User: The target is the TrkA family potassium uptake protein from Erysipelotrichia bacterium, possibly just one domain of it.
Target sequence: MSKINTNKLTIIVGCGRLGAELANSISDNNGDVIIIDQNKDSLRRLSFSFGGIATVKDGTDIDVLKEVNIEKAGTVIAVTDDENTNIMIALMAKKYFNVKNVILRVHDNSKQPLYNDTDIHVICPSELTSKAVKEMMGGGK
Starting nanobody, numbered sequentially: QVQLQESGGGLVQAGGSLRLSCAASGNTFTPGLMGWYRQAPGKEREFVAAINIGGGTKYADSVKGRFTISRDNAKNTVYLQMNSLKPEDTAVYYCASLKGKYWGQGTQVTVSS

The predicted pose of the binder on its target:
């Protein structure tokens, strides 16, 4: 992903390693970003120069999502450690709030029927990593 | 739109203390990196102190040990406690977003000898 569209608000739910990296990158490129995590300690992953907005709240709470202005967000990224939470947030963003660009992290594809007939962008890190490792195993031939 | 409002400036004798406040309005959640700058007459605006969302701080060498930056995220307010003030601390003090998007109007601090 060599380009990030940051001309509208990006909301990130989950301030783990990936969420914090994305938030830091968006902030460094002068994008508007709000990041949500229930755990205050997770915010330590944000860089010293992070200039966006962070909130310690429940990202599954529809009132919290409205408070962070999800209705005007261009992108919502659900990257908590809980796959079911991520699916719920992604479906709310896409189906209820009509956000155009919704990105969902899952652990595997076992729950695909919940979201496979949507235009939600799905990331499965274990599948991506496995593909990369297999390529390295065969790439020396 | 975020607005930054400084307060707490004034006239104080050398050795004295002042506490500046910077209130952010226009949102209900925690802004990221915030800072204080100052500008003396005829000089360029210079960095004083910064505080990030996690409470990490940085200070200019000229104020280290005398000034303390802090924040109250419930009030969306950043503070600068200025102790052991010197005449060379005389300046207009500005609160700013360190991404440069928002600045306050400034508050005058004057330290008499």
């Amino acid at each position: 992903m060599s380009k990030i569209n940051t001309n509208k608000l990006t909301i990130i739910v989950g301030c783990g390693r990936l969420g914090a990296e994305l938030a830091n990158s968006i902030s460094d490129n002068n994008g508007d970003v709000i990041i949500i995590d229930q755990n205050k300690d997770s915010l330590r992953r944000l860089s010293f120069s992070f200039g966006g907005i962070a909130t310690v709240k429940d990202g599954t709470d529809i009132d919290v999502l409205k408070e962070v202005n999800i209705e005007k967000a261009g992108t919502v990224i659900a990257v908590t450690d809980d796959e079911n939470t991520n699916i719920m947030i992604a479906l709310m963003a896409k189906k209820y709030f009509n956000v155009k660009n919704v990105i969902l992290r899952v652990h595997d594809n076992s729950k695909q029927p919940l979201y496979n007939d949507t235009d939600i962008h799905v990331i499965c890190p274990s599948e991506l990593t496995s593909k990369a490792v297999k390529e390295m195993m065969g790439g020396g031939k | 739109q975020v607005q930054l409002q400084e307060s707490g400036g004034g006239l104080v004798q050398a050795g004295g203390s002042l506490r500046l406040s910077c209130a952010a309005s226009g949102n209900t959640f925690t802004p990221g990196l915030m800072g204080w700058y100052r500008q003396a007459p005829g000089k360029e605006r210079e960095f004083v102190a910064a505080i990030n969302i996690g409470g990490g701080t940085k200070y200019a060498d000229s104020v280290k040990g005398r000034f303390t930056i802090s924040r109250d995220n419930a009030k969306n307010t950043v503070y600068l406690q200025m102790n052991s003030l010197k005449p060379e601390d005389t300046a207009v003090y500005y609160c700013a977003s360190l991404k440069g998007k928002y600045w306050g109007q400034g508050t005058q601090v004057t330290v008499s000898s």
All outcomes here are computational predictions, not measurements: the structures of the complexes are predicted, and binding is judged from those predicted structures and their interface scores. The first trial is Lys58Phe, in CDR2. How does it do?

Model: It ranks worse than the starting sequence, so the start remains the parent sequence. The change swaps a long, positively charged side chain for a flat aromatic one. Neither version is placed on the target with any confidence, so there are no reliable contacts to explain the drop.

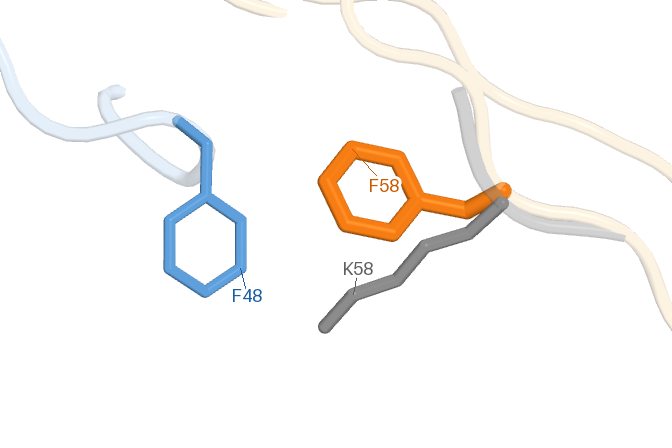
Close-up of Lys58Phe, the old binder laid onto the new pose, with the old side chain gray, the new one orange and the target's Phe48 blue. Here and below, any dashes link polar atoms that lie close in one sampled model; the discussion ignores those that don't recur across predictions.

User: What about Lys58Val at the same position?

Model: Lys58Val is less likely to bind than the parent sequence, by the model, and is not kept. Valine is small and greasy where lysine is long and charged. Again neither pose can be trusted, so the contacts can't say why. Both uncharged replacements lose out here, which hints that lysine is the safer choice.

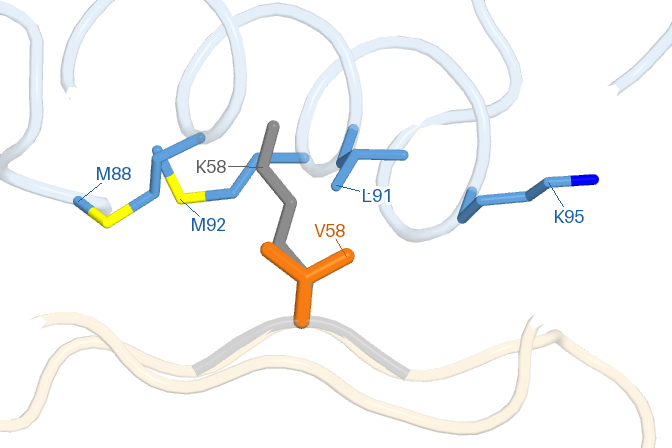
Close-up of Lys58Val, the old binder laid onto the new pose, with the target's Met88, Leu91, Met92 and Lys95.

User: Next is Thr30Ile, in CDR1.

Model: This one scores above the parent sequence and is carried forward. The model now places the nanobody with confidence, which it couldn't do with Thr30. Ile30 pairs backbone to backbone with the target's Ala54, and its side chain rests against that same alanine. A likely reason is that isoleucine offers more greasy surface than threonine to a nonpolar neighbor.

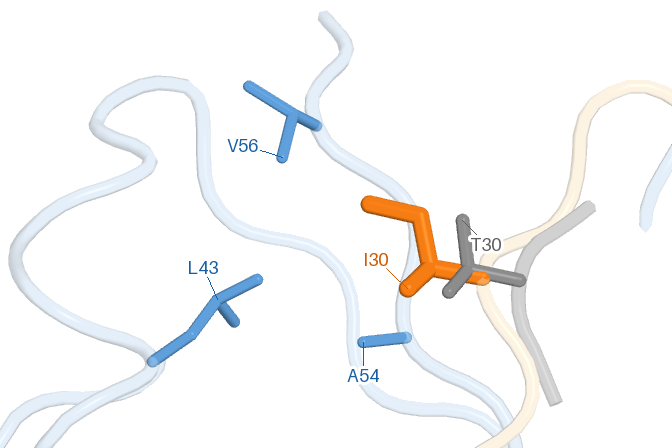
Close-up of Thr30Ile with the target's Leu43, Ala54 and Val56.

User: And Leu33Tyr, a little further along CDR1?

Model: Predicted binding is far weaker, and Leu33 stays. In the parent sequence, Leu33 packs against the target's Phe48 and shares a backbone-to-backbone hydrogen bond with Phe50. With tyrosine, the model loses its confident placement altogether. Tyrosine is bulkier and carries a polar hydroxyl, so it may simply not fit where leucine does.

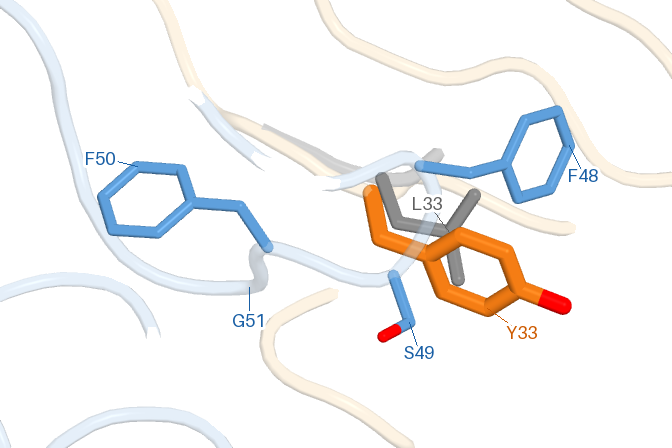
Close-up of Leu33Tyr with the target's Phe48, Ser49, Phe50 and Gly51.

User: Thr28Ile is also in CDR1. What does it do?

Model: It is predicted to stabilize the complex, and joins the parent sequence. Thr28 makes a hydrogen bond to the target's Lys57. Ile28 gives that up, but its backbone hydrogen-bonds to Thr55 and its side chain packs over Thr55, Lys57 and Glu67. The larger nonpolar side chain probably gains more by covering these neighbors than the single polar contact was worth.

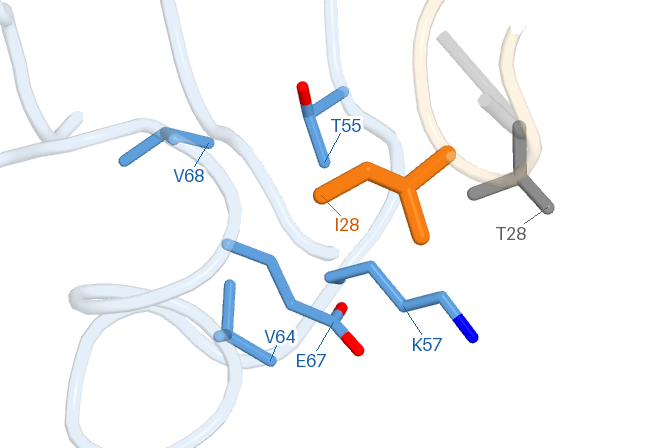
Close-up of Thr28Ile with the target's Thr55, Lys57, Val64, Glu67 and Val68.

User: Now a pair: Ile30Val in CDR1 plus Gly56Ala in CDR2.

Model: Together they score far below the parent sequence, and neither is kept. Before the changes, Ile30 pairs with and packs on the target's Ala54, while Gly56 only grazes Phe48. Afterwards there is no dependable pose. Valine is a little smaller than isoleucine and alanine a little larger than glycine, but the trial can't show which change does the damage.

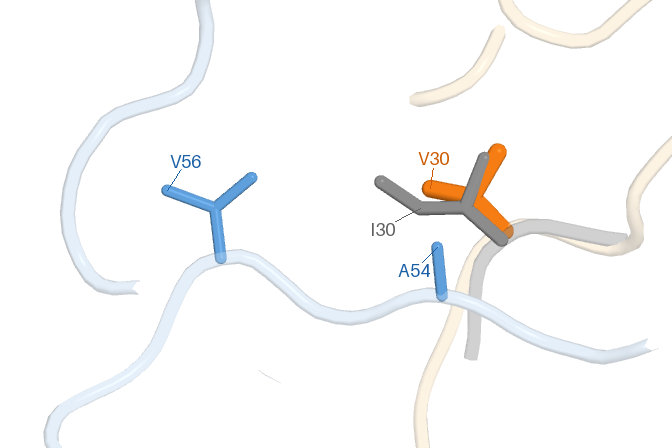
Close-up of Ile30Val with the target's Ala54 and Val56.

User: Then Gly32Thr, in CDR1.

Model: The variant ranks far worse, so Gly32 remains. This glycine forms a backbone-to-backbone hydrogen bond with the target's Gly52. Once threonine replaces it, the confident pose disappears. Glycine has no side chain, so the likeliest trouble is that any added bulk crowds this close backbone contact.

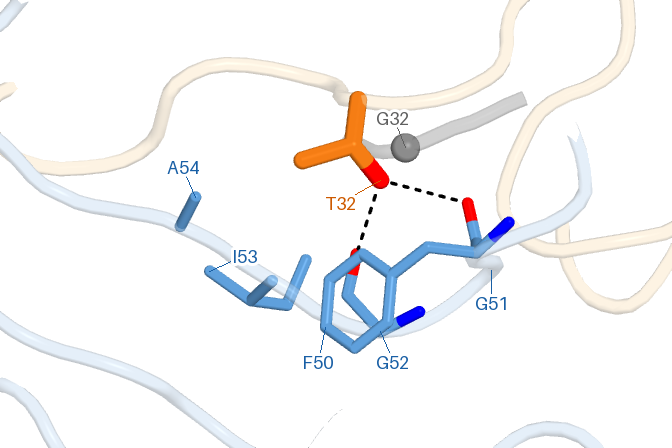
Close-up of Gly32Thr with the target's Phe50, Gly51, Gly52, Ile53 and Ala54.

User: Asn52Ser takes us to CDR2. Better or worse?

Model: Better: by the model it is more likely to bind than the parent sequence, and it is carried forward. Residue 52 packs on the target's Phe48 both before and after. The visible difference is next door, where the binder's Ile53 now packs on the target's Leu43. Serine's smaller side chain may leave its neighbor freer to settle, though the contacts only partly account for the gain.

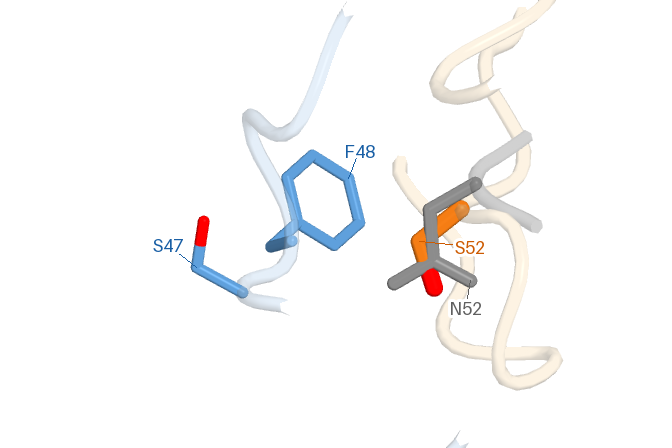
Close-up of Asn52Ser with the target's Ser47 and Phe48.

User: Asn27Leu, at the start of CDR1?

Model: It is predicted to destabilize the complex, and is dropped. Asn27 lightly touches the target's Glu67; Leu27 holds no lasting contact. Elsewhere the picture is mixed. The binder's Phe29 packs on Thr55 and Glu67, and Lys99 forms a salt bridge with Asp28, but Ile28 loses its packing on Thr55 and Lys57, and the binder's Ile53 leaves Leu43. A greasy leucine probably has little to offer beside a charged glutamate.

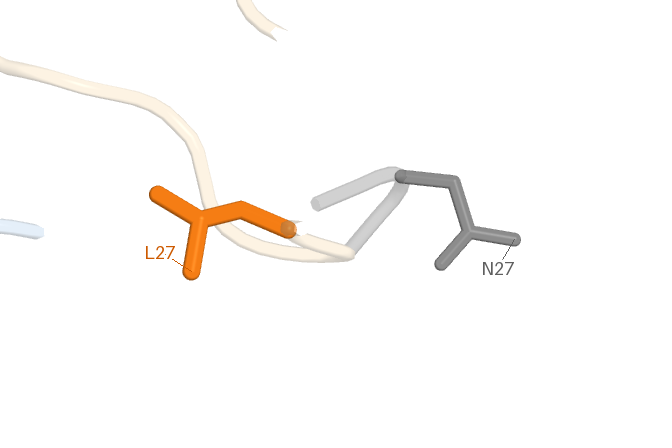
Close-up of Asn27Leu, the old binder laid onto the new pose, with no target residue near enough to be drawn.

User: Gly54Asn, in CDR2.

Model: Predicted binding is stronger, and Asn54 enters the parent sequence. Gly54 has only a slight contact with the target's Arg44. The asparagine side chain hydrogen-bonds to the backbone of Leu43 and Leu46 and packs on Arg44. The binder's Ile53 loses its packing on Leu43, yet the new polar contacts plausibly outweigh that.

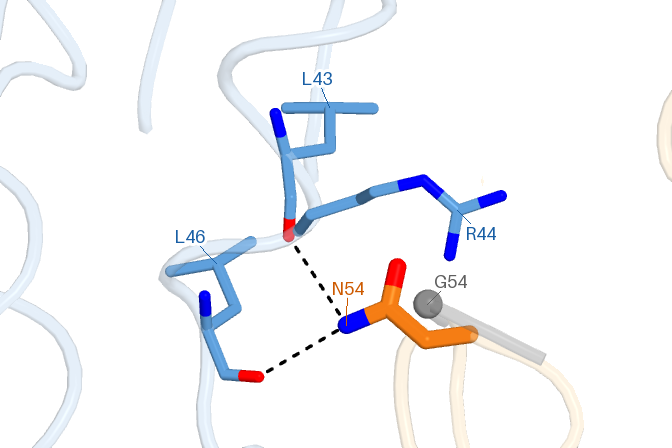
Close-up of Gly54Asn with the target's Leu43, Arg44 and Leu46.

User: What if two positions go back to their starting residues, Ile28Thr + Ser52Asn?

Model: The pair ranks far below the parent sequence, so Ile28 and Ser52 both stay. Thr28 still has its backbone hydrogen bond to the target's Thr55 and packs on Lys57 and Glu67. It even adds a hydrogen bond to Glu67, but no longer packs on Thr55. Asn52 packs on Phe48 just as Ser52 does, and the binder's Lys101 gains a hydrogen bond to the backbone of the target's Asn30. These modest shifts don't explain so large a drop, and the two changes can't be separated.

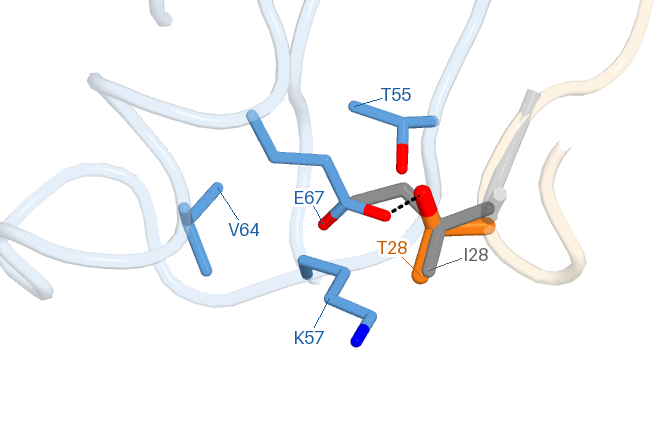
Close-up of Ile28Thr with the target's Thr55, Lys57, Val64 and Glu67.

User: Phe29Arg, in CDR1?

Model: It scores about level with the parent sequence, so it isn't adopted. Phe29 packs on the target's Ile53, Glu67 and Val68. Arg29 keeps Ile53 and its side chain hydrogen-bonds to the backbone of Glu67, while the neighboring Ile30 loses its packing on Ala54. The polar gain seems to roughly offset the lost greasy contact.

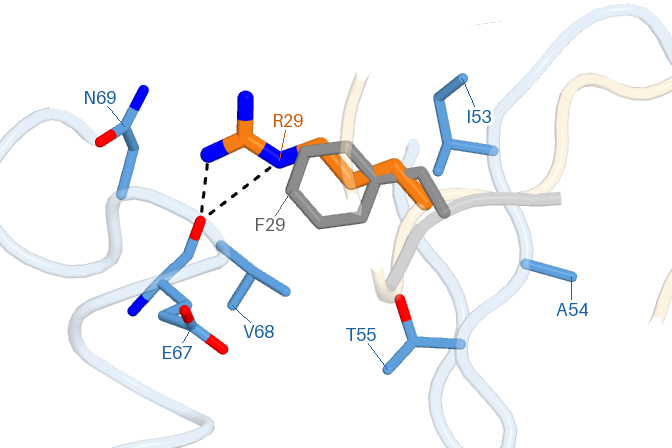
Close-up of Phe29Arg with the target's Ile53, Ala54, Thr55, Glu67, Val68 and Asn69.

User: Back to residue 32, with Gly32Leu.

Model: By the model, this is far less likely to bind, and glycine is retained. The backbone pairing with the target's Gly52 goes, along with any confident pose. Leucine is greasy where threonine is partly polar, yet both fare badly here, which points to size rather than polarity as the problem.

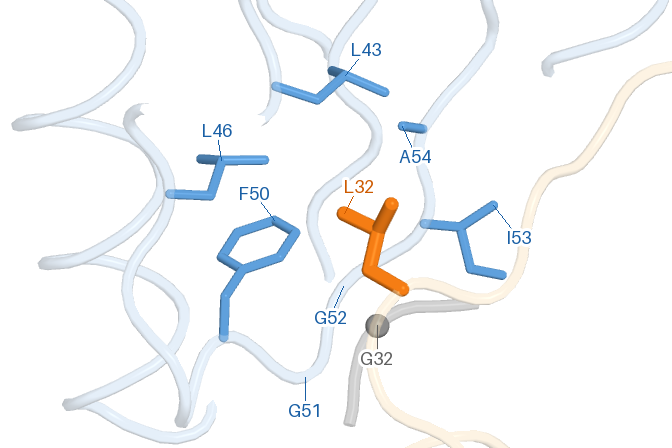
Close-up of Gly32Leu with the target's Leu43, Leu46, Phe50, Gly51, Gly52, Ile53 and Ala54.

User: Another CDR2 pair: Asn54His + Gly56Met.

Model: The pair ranks worse and is set aside. His54 still packs on the target's Arg44 and its side chain still hydrogen-bonds to the backbone of Leu46, but the bond to Leu43 is gone. Met56 packs on Phe48, which Gly56 barely reaches. The lost hydrogen bond may matter more than the added packing, though the trial doesn't isolate either change.

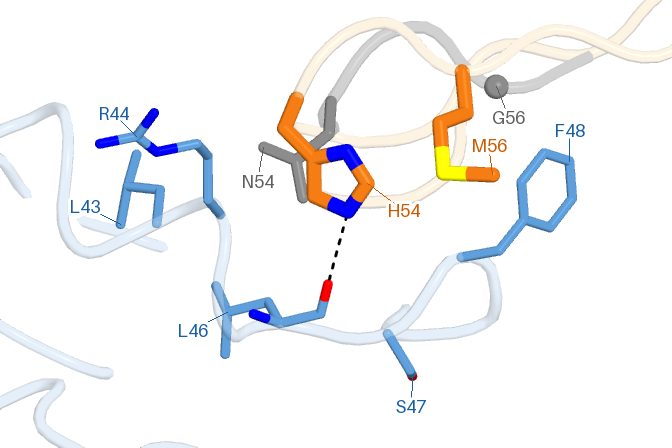
Close-up of Asn54His + Gly56Met with the target's Leu43, Arg44, Leu46, Ser47 and Phe48.

User: Phe29Leu in CDR1 together with Leu98Gly in CDR3?

Model: This combination scores above the parent sequence, and both changes are carried forward. Leu29 keeps the packing on the target's Ile53 and Val68 but gives up Glu67. Leu98 packs on Gly52 and Ile53, whereas Gly98 just brushes Gly51. In return, the framework residue Val2 packs on the target's Ile53, and the Lys101 side chain hydrogen-bonds to the backbone of Asn30. Trimming bulk may let these other residues come closer, but credit can't be divided between the two changes.

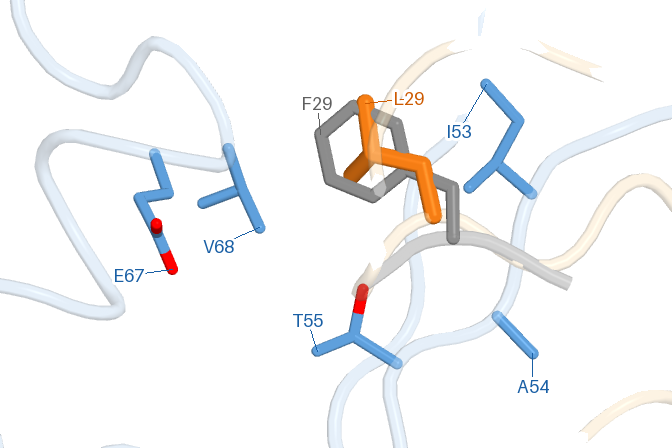
Close-up of Phe29Leu with the target's Ile53, Ala54, Thr55, Glu67 and Val68.

User: And Pro31Ile, in CDR1?

Model: Predicted binding is weaker, so Pro31 stays. Pro31 makes slight contact with the target's Gly52 and Ile53; Ile31 keeps only the touch on Gly52. The binder's Ile53 gains packing on Phe50, Lys58 on Phe48 and Lys101 on Asn30. Against that, Ile28 no longer packs on Thr55, and Lys99 loses its hydrogen bond to the backbone of Ser27. With gains and losses this mixed, the contacts don't settle the reason.

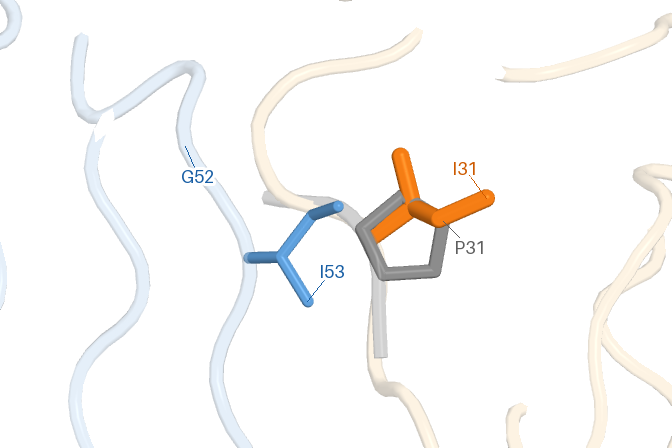
Close-up of Pro31Ile with the target's Gly52 and Ile53.

User: Which sequence is best overall?

Model: The parent sequence that came out of Phe29Leu + Leu98Gly. It also carries Thr28Ile, Thr30Ile, Asn52Ser and Gly54Asn, and it ranks far better than the start, with a confidently modelled interface.
Best design: QVQLQESGGGLVQAGGSLRLSCAASGNILIPGLMGWYRQAPGKEREFVAAISINGGTKYADSVKGRFTISRDNAKNTVYLQMNSLKPEDTAVYYCASGKGKYWGQGTQVTVSS

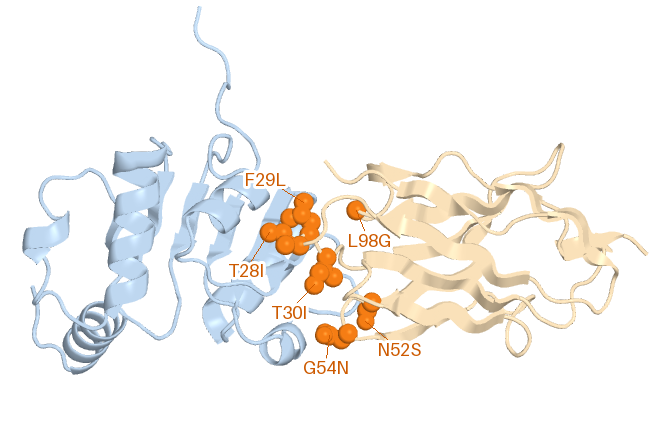
The whole final complex, target pale blue and binder pale orange, with the side chains that differ from the start as orange spheres.

User: So what does this target want from a binder?

Model: The predictions favor a CDR1 that combines greasy side chains with close backbone pairing. Isoleucine suits positions 28 and 30, against the target's Thr55, Lys57, Glu67 and Ala54. Leucine suits 33, against Phe48, and tyrosine there is best avoided. Position 32 should stay glycine, since both larger residues tried there rank far worse beside the target's Gly52. Position 29 is more tolerant: arginine matches phenylalanine, and leucine does well alongside Gly98. Asn27 and Pro31 are better left alone than made into leucine and isoleucine.

In CDR2, a small serine at 52 is favored against Phe48, and an asparagine at 54 can hydrogen-bond to the backbone of Leu43 and Leu46. Histidine at 54 looks poorer, but it was tried only alongside Met56, and position 56 was never tested alone. Lysine at 58 beats phenylalanine and valine, for reasons the models leave unclear.

In CDR3, the modelled Lys99 and Lys101 form salt bridges with the target's Asp28 and Asp32, so positive charge looks well placed there, though neither lysine was varied. The clearest warning in the predictions is against adding any side chain at Gly32.